The target is a (2Fe-2S) ferredoxin domain-containing protein from Bacillota.

Target sequence: MLQIKVCIGSSCHLKGSYDVIQALQAAIAQSGLQEAVELQAAFCLGHCMHGVVVQVGEQKLLGVQPEQVEKLFTEHILPEVSYPGSSTH

Starting nanobody, numbered sequentially along its chain: QVQLVETGGGLVQPGGSLRLSCTASGFTSDNYYENWVRQAPGKGLEWLSGILVYFGPTYYADSVKGRFTISRDNAKNTLYLQMNSLQPDDTAVYFCAKPRGGREIRLFTVRGLAYWGQGTQVTVSS

Backbone model:
């Protein structure tokens, strides 16, 4: 199960974080991945001054805007759930 | 001791409305995520809605979006679920629930919910 964490914190980051969380949930639901992906809110992921931080597994993505979530999902989430054991080391 | 107590359930006709209440006691400020969950007869738990206390954002399952509204009265330490356009398949025991406090909380799921009320029955029948 792939864990995705969205930073919540200050009121500025929380407002953007709310929209990112909703967009991620919509993408997960539309793709039927509710059993493969666990969406979490995290109080601090570091880098809070750089906008919304989204962590996909161990990778942190900074400055995430709600309108970027579809591309983020396609580029960073789908590959991890399609081949969870095939990542290179 | 921590406690959650639901009230407001009952019998209602299809298309009707109910408002559920959940009174919380004994929780600290780090228990900032409150949820509504239901269990229909013979089925598993279904997460319905959650609210981030102090921040304000609300979240809903697709099955209830647009019909149910979660809200909170912080002065009374009371969580509400306003349920409109009720249908027979909304018949269930309704629970309020909270995770253990901490830095990370699971969203849109019953996983990790640690504190539960005893539930209140909602029956939608003509």
């Amino acid at each position: 199960m792939l864990q995705i964490k969205v930073c919540i914190g200050s009121s500025c980051h929380l407002k953007g974080s709310y929209d990112v969380i909703q967009a991620l949930q919509a993408a997960i639901a539309q793709s039927g991945l509710q059993e493969a992906v666990e969406l979490q809110a995290a109080f601090c992921l570091g880098h809070c001054m750089h906008g919304v931080v989204v962590q996909v597994g161990e990778q942190k993505l900074l400055g995430v805007q709600p309108e970027q979530v579809e591309k983020l999902f396609t580029e960073h989430i789908l590959p991890e759930v399609s081949y969870p054991g095939s990542s290179t080391h | 001791q921590v406690q959650l107590v639901e009230t407001g359930g009952g019998l209602v006709q299809p298309g009707g409305s109910l408002r559920l209440s959940c009174t919380a006691s004994g929780f600290t400020s780090d228990n900032y995520y409150e949820n509504w969950v239901r269990q229909a007869p013979g089925k598993g738990l279904e997460w319905l809605s959650g609210i981030l206390v102090y921040f304000g954002p609300t979240y809903y399952a697709d099955s209830v979006k647009g019909r149910f509204t979660i809200s909170r009265d912080n002065a009374k330490n009371t969580l509400y679920l306003q349920m409109n356009s009720l249908q027979p398949d909304d018949t269930a025991v309704y629970f309020c629930a909270k995770p253990r406090g901490g830095r990370e909380i699971r969203l849109f799921t019953v996983r990790g919910l640690a504190y539960w009320g005893q539930g209140t029955q909602v029956t939608v029948s003509s």

All structures and binding effects described here were computed, and none was measured.

## Step 1: Charges in CDR3

The binder edits E104->D/I105->R/R106->D greatly reduced predicted binding. In the starting design, binder E104 and R106 formed salt bridges with target K5 and E38, respectively, while I105 lay against target A41. The variant had no reliable bound pose. An acid facing E38 and an arginine over a nonpolar spot were both plausible causes, and the starting design remained the parent sequence.

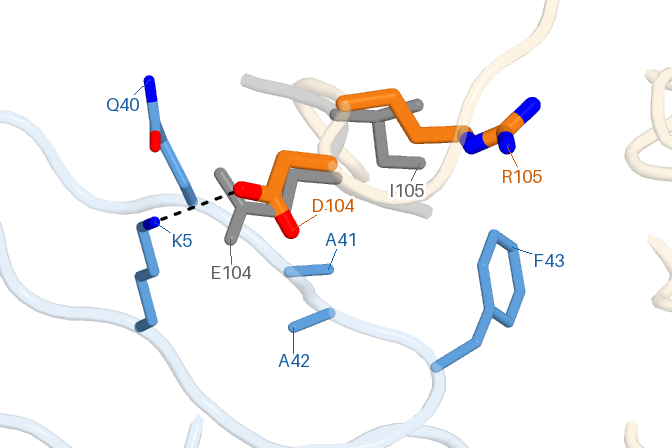
Binder edits I105->R/E104->D, with old side chains in gray, new ones in orange, and target K5, Q40, A41, A42 and F43 in blue. In every panel, a dashed line is a polar contact in that particular model; some don't hold up in repeat predictions, and the text doesn't count them.

## Step 2: Positions 29, 105 and 106

With S29->F/I105->Y/R106->N, the nanobody was predicted to bind better, and this became the parent sequence. Binder Y105 kept the backbone hydrogen bond to target A41, and its ring now rested on target F43. Binder N106 exchanged the salt bridge for hydrogen bonds to target E38 and Q40, while neighbouring L107 lost its packing against target L39. Position 29 had no lasting contact either way, so the aromatic pairing and new hydrogen bonds were the likelier sources of the gain.

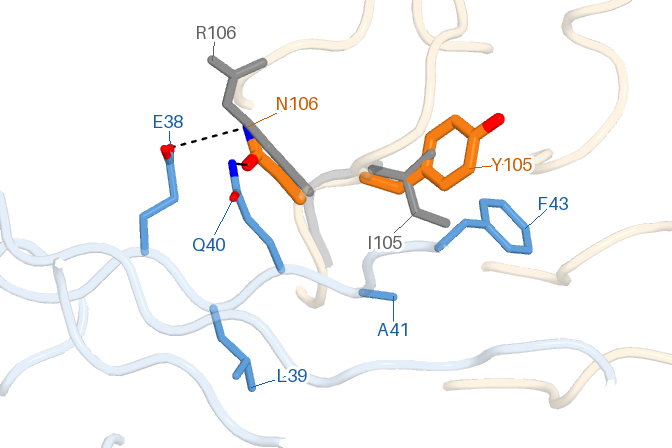
Binder edits I105->Y/R106->N beside target E38, L39, Q40, A41 and F43.

## Step 3: Positions 58, 106 and 108

T58->L/N106->T/F108->T was predicted to bind far more weakly than the parent sequence. Binder T58 had only grazed the target, but F108 had nestled against target I21, Q25 and L39, where a helix meets a strand. No dependable complex emerged. Threonine was probably too small to replace that ring, and at 106 it may also have fallen short of the asparagine's hydrogen-bond partners.

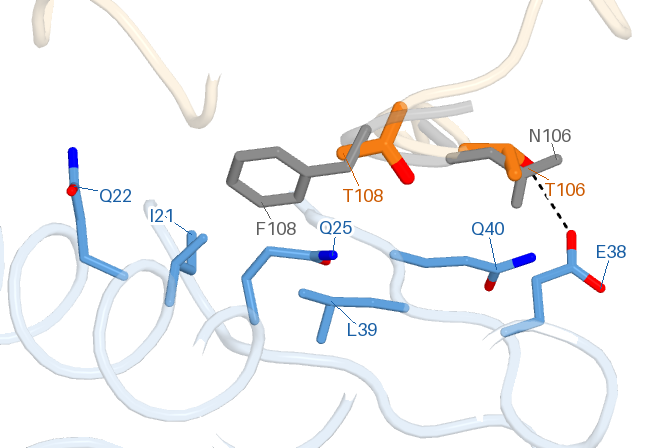
Binder edits N106->T/F108->T with target I21, Q25, E38, L39 and Q40.

## Step 4: Positions 59 and 111

Predicted binding was sharply reduced by Y59->V/R111->K. Binder K111 preserved the salt bridge to target E38, though not the arginine's contact with target M1. Binder Y59 had covered target Y18 and I21, whereas valine merely brushed target Q22. Losing that aromatic cover on the helix seemed the larger cost, and a new contact between binder L52 and target Y18 did not compensate.

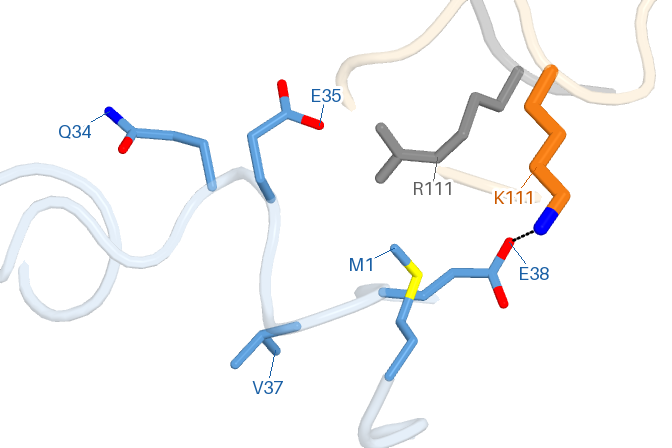
Binder edit R111->K among target M1, Q34, E35, V37 and E38.

## Step 5: Positions 57, 58 and 100

P57->I/T58->A/R100->P improved predicted binding, and all three edits were carried forward. In the parent sequence, binder P57 contacted target L14, while isoleucine reached both L14 and Y18, a surface well suited to a branched hydrocarbon. Binder position 58 stayed marginal, and 100 made no persistent contact. The broader packing may explain the gain, although proline could also have helped by stiffening CDR3.

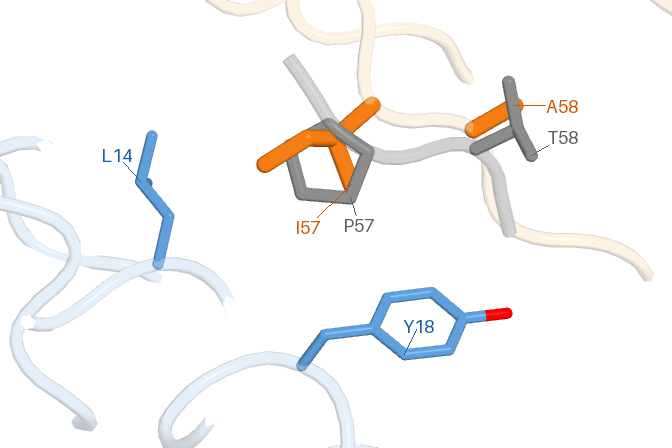
Binder edits P57->I/T58->A next to target L14 and Y18.

## Step 6: Positions 55 and 106

The F55->R/N106->D variant was predicted to bind much worse. Binder F55 had occupied a hydrophobic patch formed by target I8, L14 and F43, an unpromising place for a charge. Aspartate at 106 would also put an acid beside target E38, where a neutral amide had hydrogen-bonded. Both explanations were inferred from the old contacts, since the variant could not be placed reliably.

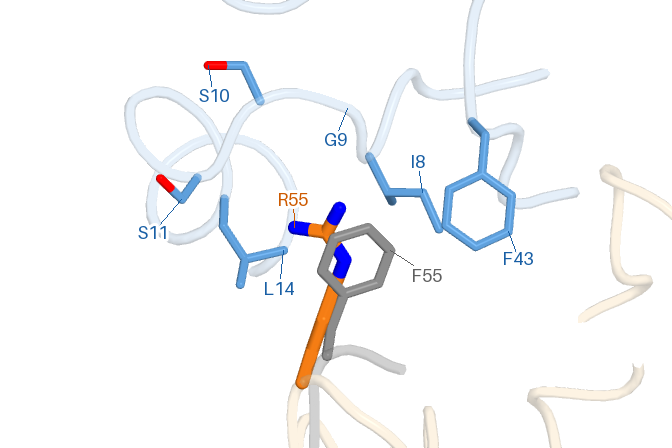
Binder edit F55->R with target I8, G9, S10, S11, L14 and F43.

## Step 7: Positions 54, 108 and 111

Y54->Q/F108->D/R111->S brought a large drop in predicted binding and left no well-defined complex. Binder Y54 had no regular partner on the target. The other edits looked more damaging: aspartate replaced the ring facing target I21 and L39 with a charge, and serine could not reproduce the arginine's salt bridge to target E38.

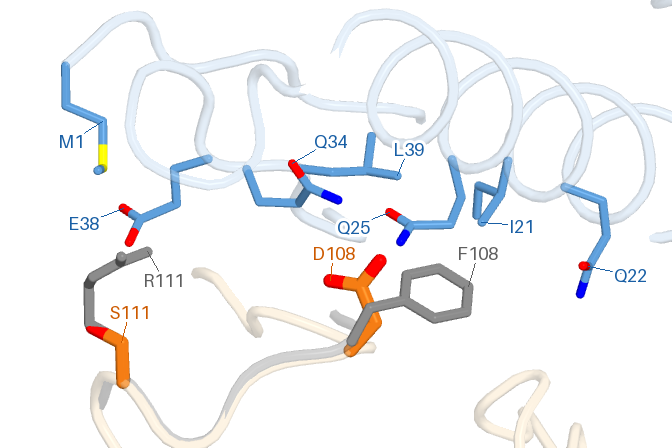
Binder edits F108->D/R111->S, laid onto the parent sequence's pose, near target M1, I21, Q25, E38 and L39.

## Step 8: Positions 32 and 114

After Y32->S/A114->D, the design was predicted to bind more tightly and became the parent sequence. Neither position engaged the target consistently before or after, and the only contact change was that binder L52 stopped packing against target I8. The contacts did not explain this improvement.

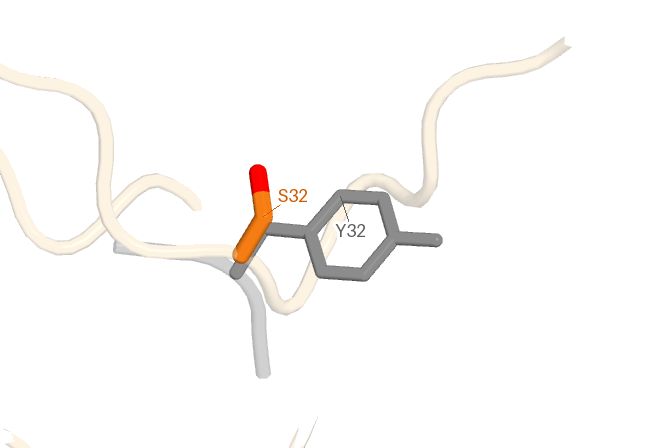
Binder edit Y32->S, with no target residue close enough to be drawn.

## Step 9: Positions 57, 103 and 105

I57->Y/R103->E/Y105->I reduced predicted binding. Binder positions 103 and 105 kept their backbone hydrogen bonds to target F43 and A41. However, I105 lacked the tyrosine's packing with F43, binder F55 lost that partner too, and Y57 held target Y18 but not L14. Binder A58 gained a backbone hydrogen bond to target Y18 and Y59 reached target Q22, but the thinner hydrophobic cover apparently mattered more.

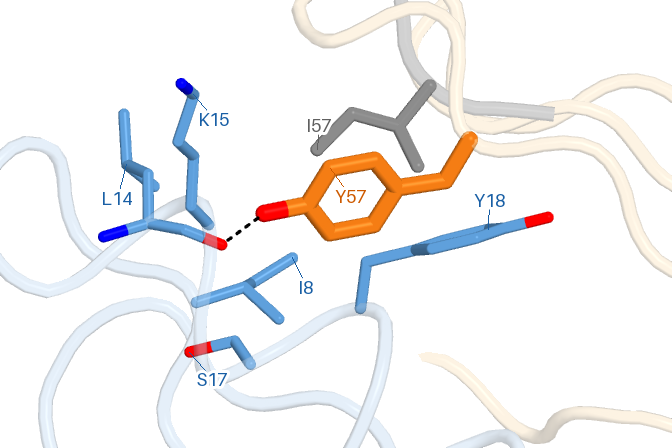
Binder edit I57->Y alongside target I8, L14, K15, S17 and Y18.

## Step 10: Positions 54, 106 and 108

Much weaker binding was predicted for Y54->E/N106->R/F108->G, which found no convincing position on the target. Arginine at 106 had been compatible with the starting complex, and binder Y54 had no stable contact to lose. That left glycine as the main suspect, because it removed the whole side chain lying against target I21, Q25 and L39 and could loosen the loop.

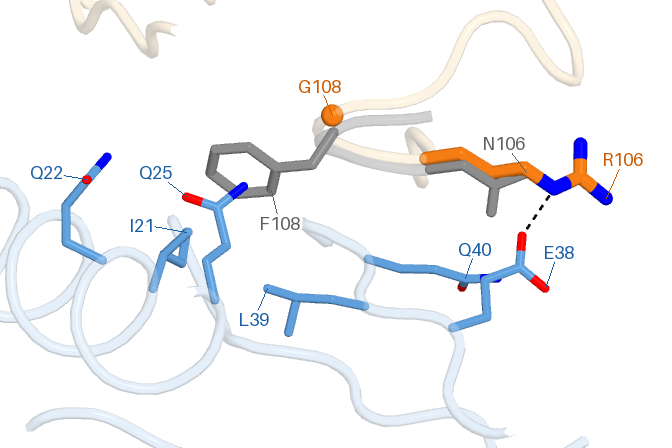
Binder edits N106->R/F108->G facing target I21, Q25, E38, L39 and Q40.

## Step 11: Positions 29, 57 and 106

F29->S/I57->P/N106->R restored three starting residues, and predicted binding was reduced. Binder R106 regained the salt bridge to target E38 but only leaned on target Q40, to which asparagine had hydrogen-bonded. Binder P57 still met target L14 and Y18, position 29 stayed unengaged, and binder L52 took over from F55 against target I8. The lost hydrogen bond or the shifted CDR2 packing may have been responsible.

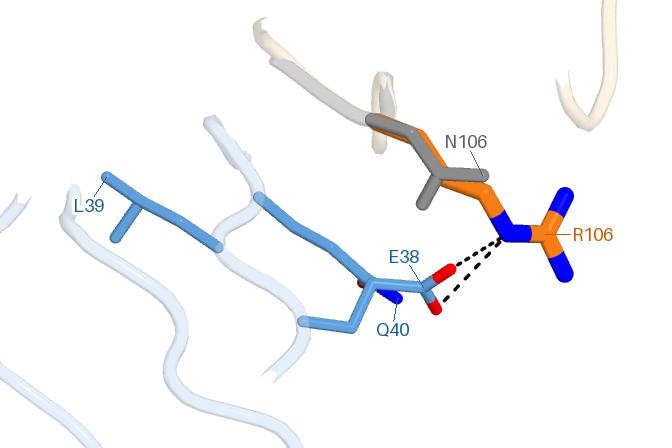
Binder edit N106->R beside target E38, L39 and Q40.

## Step 12: Positions 52, 59 and 105

With L52->I/Y59->R/Y105->F, predicted binding fell steeply. Several contacts were actually added: binder F105 packed with target I8 and A41 as well as F43, binder I52 settled against I8, and binder N31 reached F43. Binder R59, however, retained target Y18 and lost I21. As in step 4, removing the tyrosine from this hydrophobic helix face was the likeliest cause, though the edit was not tested alone.

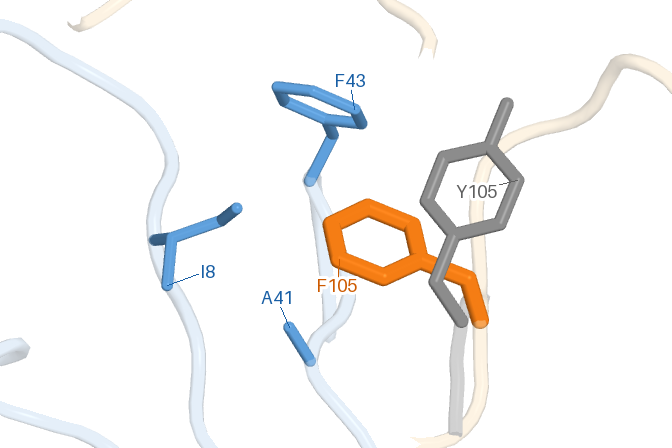
Binder edit Y105->F with target I8, A41 and F43.

## Step 13: Positions 57, 99 and 106

The nanobody carrying I57->Y/P99->A/N106->R was predicted to bind worse. Binder Y57 left target L14 and hydrogen-bonded to target H13 and S17. Binder F55 also turned to H13, abandoning target I8, L14 and F43, although binder N31 and Y54 picked up F43. Binder R106 again traded the hydrogen bond with target Q40 for a salt bridge with E38, and position 99 had no steady partner. The new contacts probably did not repay the displacement of F55.

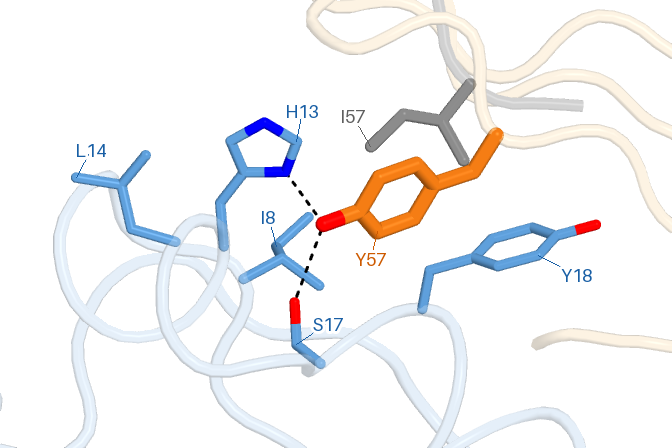
Binder edit I57->Y among target I8, H13, L14, S17 and Y18.

## Step 14: Positions 58, 106 and 108

A58->E/N106->F/F108->G strongly reduced predicted binding, and no trustworthy pose was obtained. Binder A58 had only skimmed target Y18. Phenylalanine at 106 could not supply the side-chain hydrogen bond to target Q40, and glycine would vacate the site around target I21 and L39. A ring two positions earlier was apparently no substitute for binder F108.

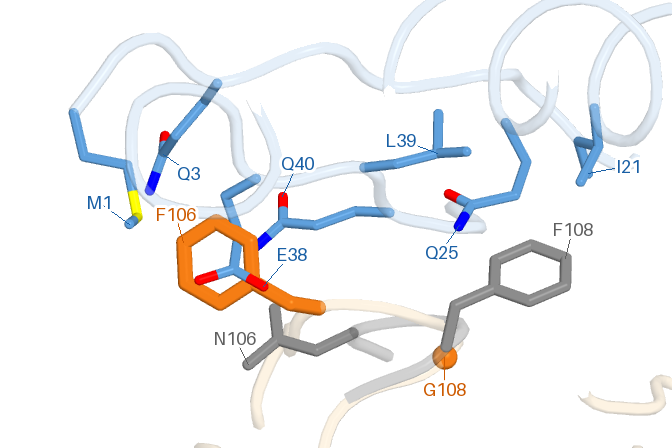
Binder edits N106->F/F108->G, superimposed on the parent sequence's pose, with target I21, Q25, E38, L39 and Q40.

## Step 15: Positions 59 and 105

For Y59->R/Y105->V, the prediction was far weaker binding, without a settled binding mode. The two binder tyrosines had served different parts of the site, Y59 on target Y18 and I21, and Y105 on target F43. A flexible cation and a short aliphatic side chain presumably could not replace those flat packing surfaces.

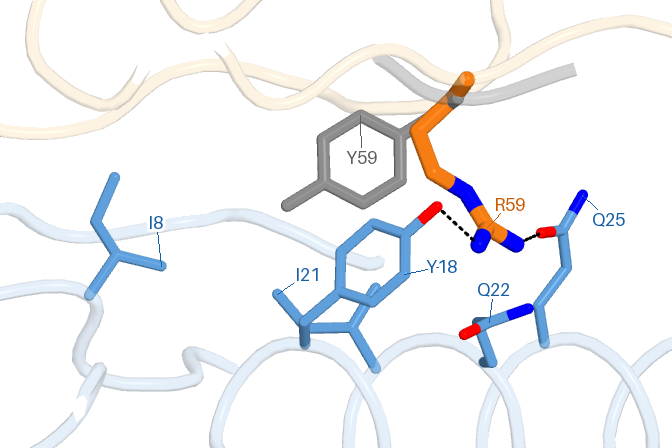
Binder edit Y59->R near target I8, Y18, I21, Q22 and Q25.

## Step 16: Positions 31, 105 and 108

Predicted binding was greatly reduced by N31->D/Y105->I/F108->G. Binder N31 had made no sustained contact, whereas the other edits removed the rings lying on target F43 and on target I21, Q25 and L39. The variant's placement was uncertain, as with every replacement of binder F108, which suggested that this ring helped anchor CDR3.

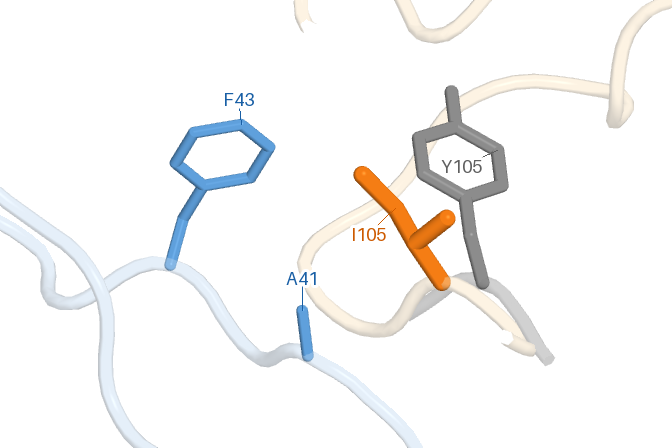
Binder edit Y105->I next to target A41 and F43.

## The resulting design

The best design was the parent sequence established in step 8, which was predicted to bind far better than the start. It carried S29->F/Y32->S/P57->I/T58->A/R100->P/I105->Y/R106->N/A114->D.

Final sequence: QVQLVETGGGLVQPGGSLRLSCTASGFTFDNSYENWVRQAPGKGLEWLSGILVYFGIAYYADSVKGRFTISRDNAKNTLYLQMNSLQPDDTAVYFCAKPPGGREYNLFTVRGLDYWGQGTQVTVSS

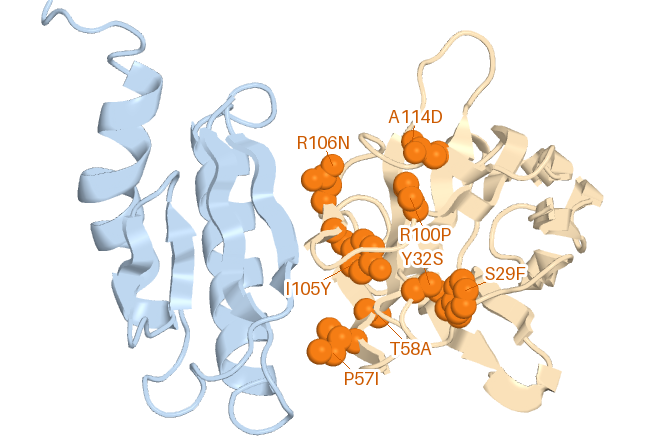
The whole final complex, with the target in pale blue, the binder in pale orange, and side chains that differ from the start as orange spheres.

## What the target wants from a binder

The predictions favored a CDR3 running along the target's strand, with backbone hydrogen bonds from binder R103, Y105 and L107 to target F43, A41 and L39, respectively. Complementary charges flanked this pairing, binder E104 with target K5 and binder R111 with target E35 and E38. The better designs had tyrosine at 105 to cover target F43 and a neutral asparagine at 106 to hydrogen-bond with target Q40.

Around that strand, the predictions favored hydrophobic cover: binder F108 on target I21, Q25 and L39, binder Y59 on target Y18 and I21, binder F55 on target I8, L14 and F43, and the aliphatic binder I57 on target L14 and Y18.

Because edits always came in groups, these preferences are inferences. The most consistent warnings were against small or charged residues at binder position 108 and against replacing Y59. Designs with a charge at 55, an acid at 106 or tyrosine at 57 were also predicted to bind worse, and added contacts elsewhere did not rescue variants that gave up the packing of these aromatic anchors.